User: The target is a dCMP deaminase family protein.

Target sequence: MRSKDPQTQVGSVIVDENHRIVSLGYNGMPRGIDDDNLPWGHGEGLDSKYLYVCHAEFNAVLNVRSGASIEGCTIYSTLFPCNECAKAIIQSGIKEVVYDSDKYADSITTIASKRLFDLAGVKYRQYKGRRPYIQYK

Starting binder sequence: EESEEIAELIFQMIDFFQEFFEKGPDEDELEKEVYDFVDYVHENDPEKDEELIRLAENFVELLKEFYKSFFEENQ

Reply: All structures and binding effects discussed here come from computation, and none is measured.

User: What happens if the binder changes glutamine 12 to aspartate, leucine 62 to glutamate, glutamate 65 to arginine and phenylalanine 66 to tyrosine?

Reply: Predicted binding is improved, and this variant becomes the template. In helix 3, Glu62 still packs against target Ile21 and Leu24 and takes over the salt bridge to target Arg65. The binder's Arg65 hydrogen-bonds to the target's Asn63 backbone, despite a nearby like charge. Tyr66 keeps target Leu24 and adds hydrogen bonds to Asn59 and the Tyr26 backbone. In helix 1, Asp12 loses target Pro132. The new polar contacts may help, but the pose shifts and no mutation is isolated.

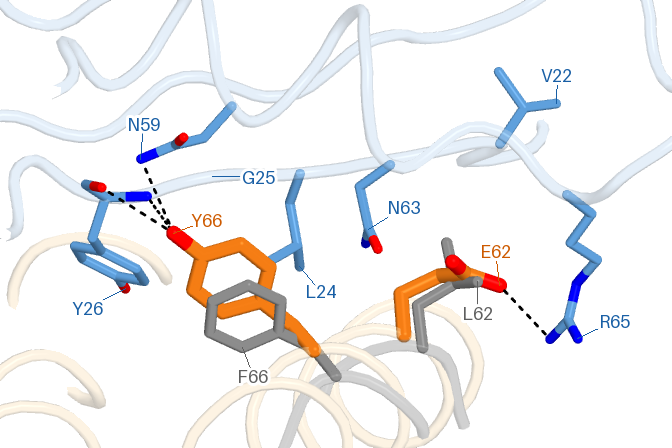
Leucine 62 to glutamate and phenylalanine 66 to tyrosine near target Leu24, Tyr26 and Arg65, with old side chains gray, new ones orange and target residues blue. These views use one predicted model apiece and draw its polar contacts as dashes; only those that persist from model to model count as bonds in the text.

User: How about isoleucine 6 to phenylalanine, methionine 13 to lysine, isoleucine 14 to phenylalanine and leucine 55 to alanine?

Reply: The variant scores far below the template and has no reliable placement. In the template, Ile6 meets target His19, Leu55 meets Ile21, and Ile14 lies against Gly11, Val13, Tyr26 and Thr78. Added bulk, added charge or lost packing could each be responsible.

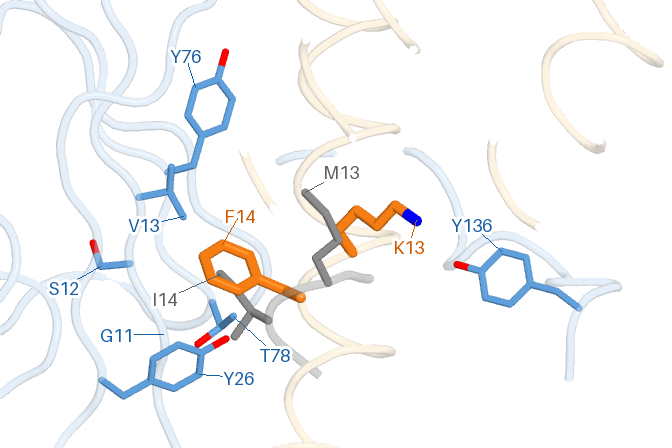
Isoleucine 14 to phenylalanine and methionine 13 to lysine near target Val13, Tyr26 and Thr78.

User: What about serine 3 to methionine, phenylalanine 59 to asparagine, glutamate 62 to tyrosine and tyrosine 66 to arginine?

Reply: Predicted affinity decreases sharply, and the binder's position becomes uncertain. The mutations remove Ser3's hydrogen bond to target Arg125, Glu62's salt bridge and both aromatic rings contacting target Leu24. Asparagine probably replaces Phe59 poorly on the nonpolar Val13, Ile21 and Leu24.

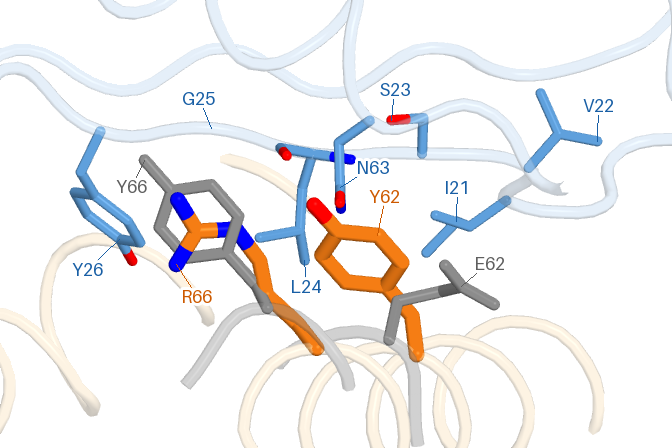
Glutamate 62 to tyrosine and tyrosine 66 to arginine, overlaid on the template's pose near target Ile21, Leu24 and Tyr26.

User: And alanine 7 to phenylalanine?

Reply: Predicted binding is essentially unchanged, so the template stays. Like alanine, the ring contacts target Tyr76 and Tyr127, and it also reaches Arg125. However, the pose shifts and binder Glu4 loses its salt bridge to Arg125, so gains and losses may cancel.

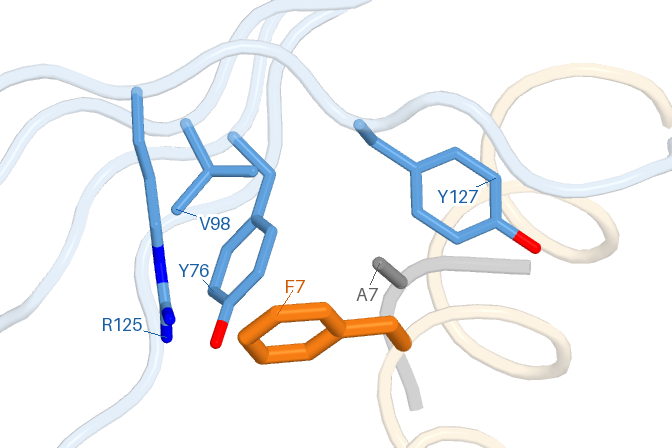
Alanine 7 to phenylalanine beside target Tyr76, Arg125 and Tyr127.

User: What do tyrosine 66 to phenylalanine and serine 69 to tyrosine do?

Reply: They score about level with the template and are not kept. Phe66 loses the hydrogen bonds but rests on target Leu24, Gly25 and Tyr26. Tyr69 packs against target Arg31, which serine only grazes. Either the hydroxyl at 66 is dispensable or new contacts compensate.

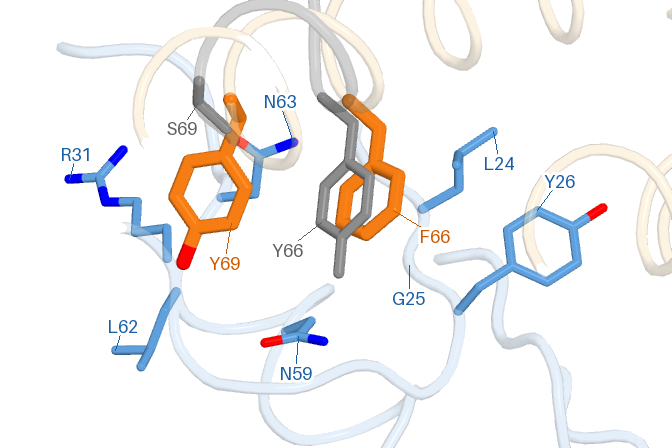
Tyrosine 66 to phenylalanine and serine 69 to tyrosine near target Leu24, Tyr26 and Arg31.

User: Consider isoleucine 10 to glutamate, isoleucine 14 to threonine, glutamate 51 to serine and glutamate 62 to asparagine.

Reply: This set is computed to be very unfavorable, with no dependable binding mode. Ile10 and Ile14 both cover target Val13 in the template, and polar replacements probably suit that surface badly. Asn62 also lacks the charge to pair with target Arg65.

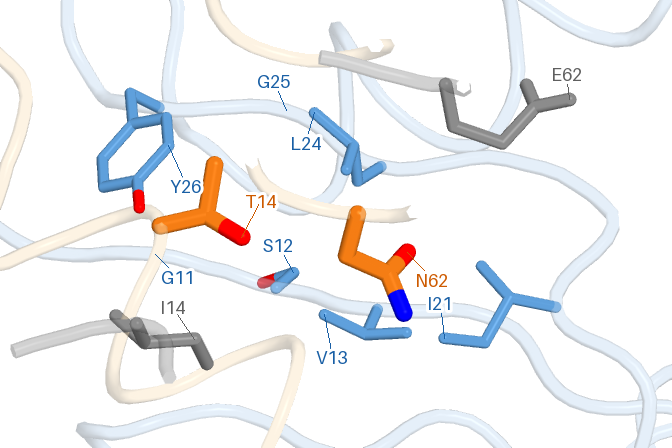
Isoleucine 14 to threonine and glutamate 62 to asparagine, overlaid on the template's pose near target Val13, Ile21 and Leu24.

User: What about phenylalanine 70 to tryptophan?

Reply: Predicted affinity stays about the same, and so does the template. The larger ring keeps target Arg31 and adds Met29 and Asn59, extra contact that brings no evident benefit.

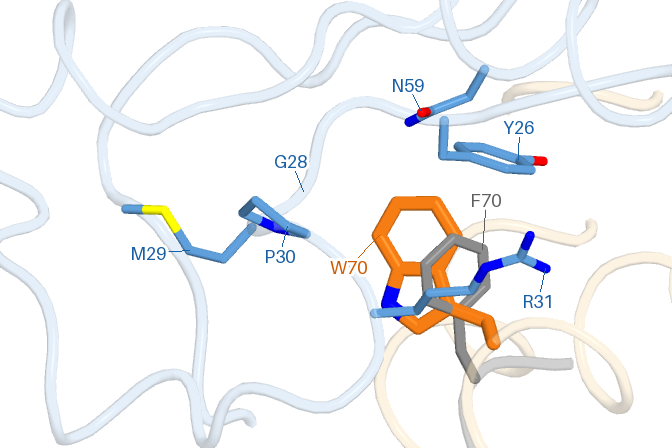
Phenylalanine 70 to tryptophan beside target Met29, Arg31 and Asn59.

User: And serine 3 to glutamate, isoleucine 10 to glutamate, phenylalanine 11 to valine and asparagine 58 to phenylalanine?

Reply: Predicted binding is greatly reduced, and no trustworthy complex emerges. Valine may be too short to fill Phe11's site among target Tyr76, Val98, Tyr99 and Tyr127. Position 10 again takes a charge, and Phe58 cannot make asparagine's hydrogen bond to the target's Ile21 backbone.

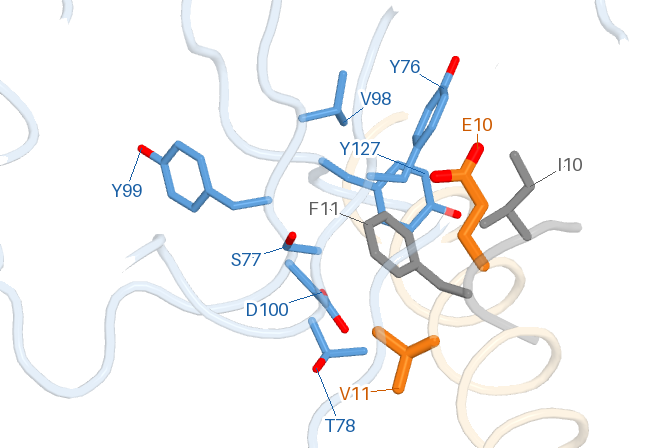
Phenylalanine 11 to valine and isoleucine 10 to glutamate, overlaid on the template's pose near target Tyr76, Val98 and Tyr127.

User: How do alanine 7 to leucine, phenylalanine 21 to isoleucine, leucine 55 to serine and phenylalanine 59 to tyrosine fare?

Reply: They are far inferior by the score, leaving the docking unresolved. In the template, binder Phe21 contacts target Tyr26, while Leu55 and Phe59 cover target Ile21. Placing hydroxyls on that nonpolar patch is one plausible cost.

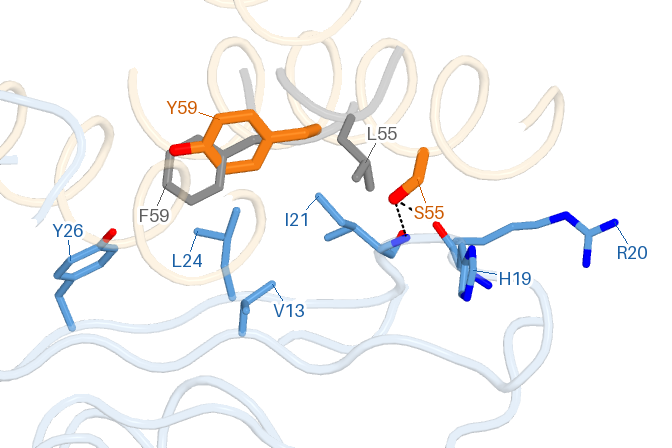
Phenylalanine 59 to tyrosine and leucine 55 to serine near target Val13, Ile21 and Leu24.

User: What about glutamate 2 to asparagine, glutamate 4 to proline, asparagine 58 to leucine and tyrosine 66 to glutamate?

Reply: Predicted affinity decreases steeply. Asn2 loses target His19, and Pro4 gives up the Arg125 salt bridge and may disturb helix 1. Leu58 contacts target Arg20 and Ile21 without the backbone hydrogen bond. Glu66 hydrogen-bonds to target Asn63 but loses all the ring's packing.

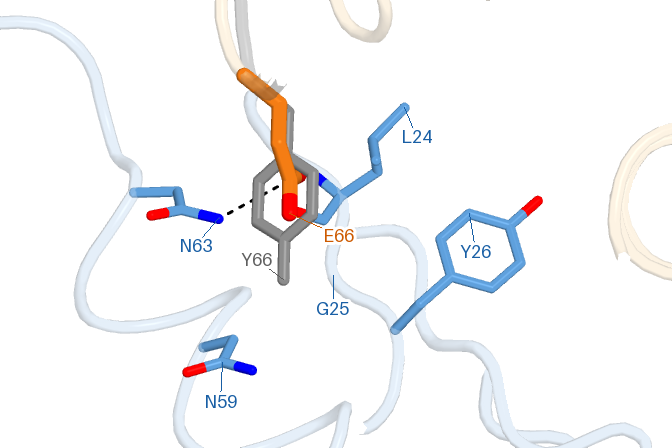
Tyrosine 66 to glutamate near target Leu24, Tyr26 and Asn63.

User: And glutamate 2 to glutamine, phenylalanine 21 to tryptophan, glutamate 51 to aspartate and phenylalanine 59 to tyrosine?

Reply: These score well below the template, by a large margin. The binder adopts another pose, where none of the four holds a stable contact. Larger side chains at 21 and 59 might fit poorly against target Tyr26 and Leu24, but the contacts do not identify a cause.

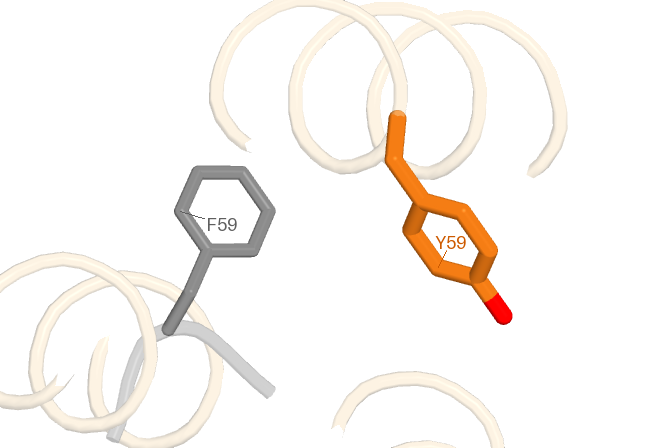
Phenylalanine 59 to tyrosine, with the old binder overlaid on the new pose and no target residue near enough to draw.

User: What comes of phenylalanine 21 to isoleucine with asparagine 58 to valine?

Reply: Predicted binding is reduced. Binder Ile21 no longer reaches target Tyr26, and Val58 touches target Ile21 without hydrogen-bonding to its backbone. New salt bridges from binder Asp12 and Asp15 to target Arg131 apparently do not compensate.

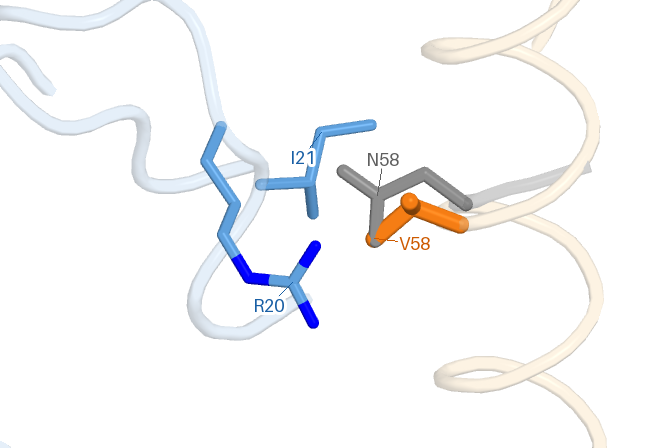
Asparagine 58 to valine beside target Arg20 and Ile21.

User: How about glutamate 2 to aspartate, glutamate 22 to proline, glutamate 62 to serine and tyrosine 66 to leucine?

Reply: The combination is computed to be unfavorable. Asp2 loses target His19, and Pro22 has no lasting contact. Ser62 and Leu66 still touch target Leu24, but the salt bridge to target Arg65 and the hydrogen bonds to Tyr26 and Asn59 disappear, which may contribute.

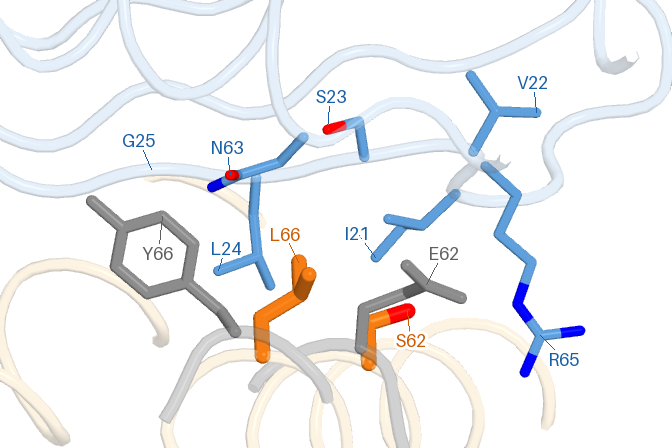
Tyrosine 66 to leucine and glutamate 62 to serine near target Leu24, Asn63 and Arg65.

User: And alanine 7 to aspartate?

Reply: Predicted affinity increases, making this the new template. Asp7 retains the packing on target Tyr76 and Tyr127, hydrogen-bonds to Tyr76 and replaces binder Glu4 as Arg125's salt-bridge partner. The pose shifts here too. Since phenylalanine makes little difference, this site seems to reward polar pairing more than bulk.

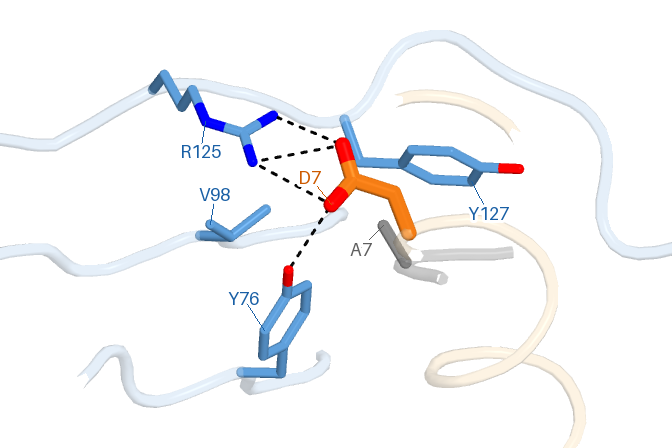
Alanine 7 to aspartate beside target Tyr76, Arg125 and Tyr127.

User: What about leucine 63 to tyrosine?

Reply: It scores below the template. Leucine sits against target Leu24, whereas tyrosine hardly meets it, and the shifted pose separates binder Ile14 from target Tyr76. The larger, more polar ring probably fits less well.

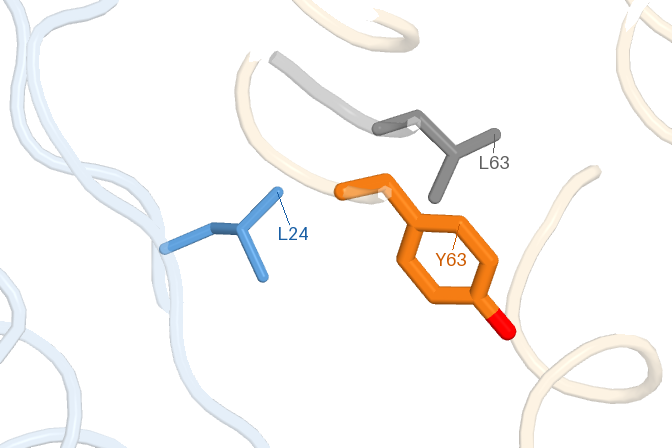
Leucine 63 to tyrosine beside target Leu24.

User: And phenylalanine 11 to histidine?

Reply: Predicted binding is reduced. His11 hydrogen-bonds to target Asp100 and keeps Tyr76 and Tyr127, but loses neighbors including Val98 and Tyr99. The site appears to prefer nonpolar packing to that hydrogen bond.

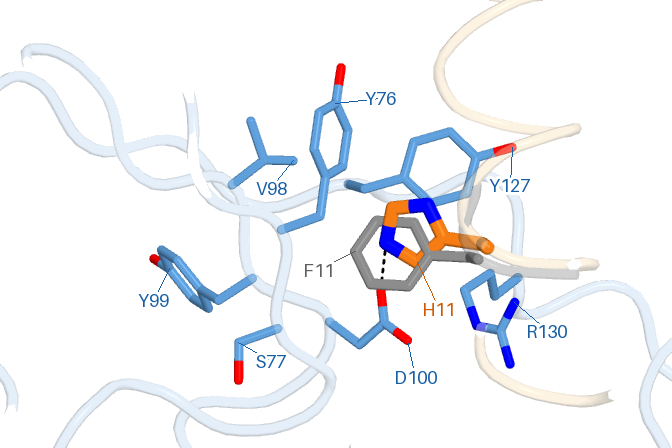
Phenylalanine 11 to histidine near target Tyr76, Asp100 and Tyr127.

User: What about phenylalanine 11 to methionine with phenylalanine 17 to methionine?

Reply: The pair is superior by the score and becomes the template. Met11 has fewer partners than phenylalanine but, unlike histidine, retains target Val98 and Tyr99. Met17 keeps target Leu24 while losing Gly11, Gly25 and Tyr26, and binder Ile14 gains target Ser77 and Thr78. Flexible side chains may let helix 1 settle better, though neither mutation is tested alone.

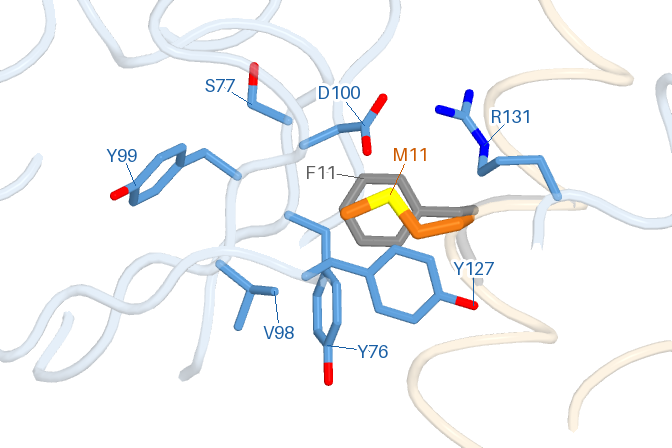
Phenylalanine 11 to methionine near target Val98, Tyr99 and Tyr127.

User: Which design is best overall?

Reply: This latest template, which carries Asp7, Met11, Asp12, Met17, Glu62, Arg65 and Tyr66. It scores far above the starting binder, with a confidently predicted interface.

Final sequence: EESEEIDELIMDMIDFMQEFFEKGPDEDELEKEVYDFVDYVHENDPEKDEELIRLAENFVEELKRYYKSFFEENQ

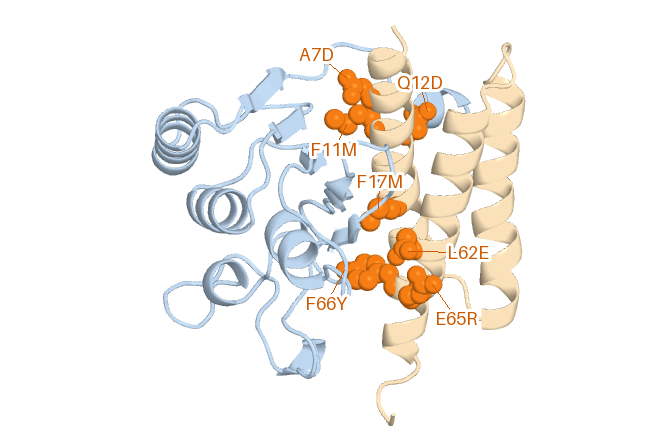
The whole final complex, with the target pale blue, the binder pale orange and side chains that differ from the start as orange spheres.

User: What does this target want from a binder?

Reply: The predictions favor an interface carried mainly by helices 1 and 3. In helix 1, they favor aspartate at 7 for target Tyr76 and Arg125, and a sizable nonpolar residue at 11 for Val98, Tyr99 and Tyr127. Evidence from combined mutations supports isoleucines at 10 and 14 over target Val13, methionine at 17 on Leu24 and phenylalanine at 21 on Tyr26.

In helix 3, they favor Leu55, Phe59 and Leu63 covering target Ile21 and Leu24. Asn58 supplies a backbone hydrogen bond, Glu62 pairs with target Arg65, and position 66 seems to want an aromatic ring.

The clearest things to avoid are histidine at 11 and tyrosine at 63. Polar replacements at 10, 14, 55 and 59 also look risky, although they appear only alongside other mutations. Extra bulk at 7 or 70 brings no predicted gain.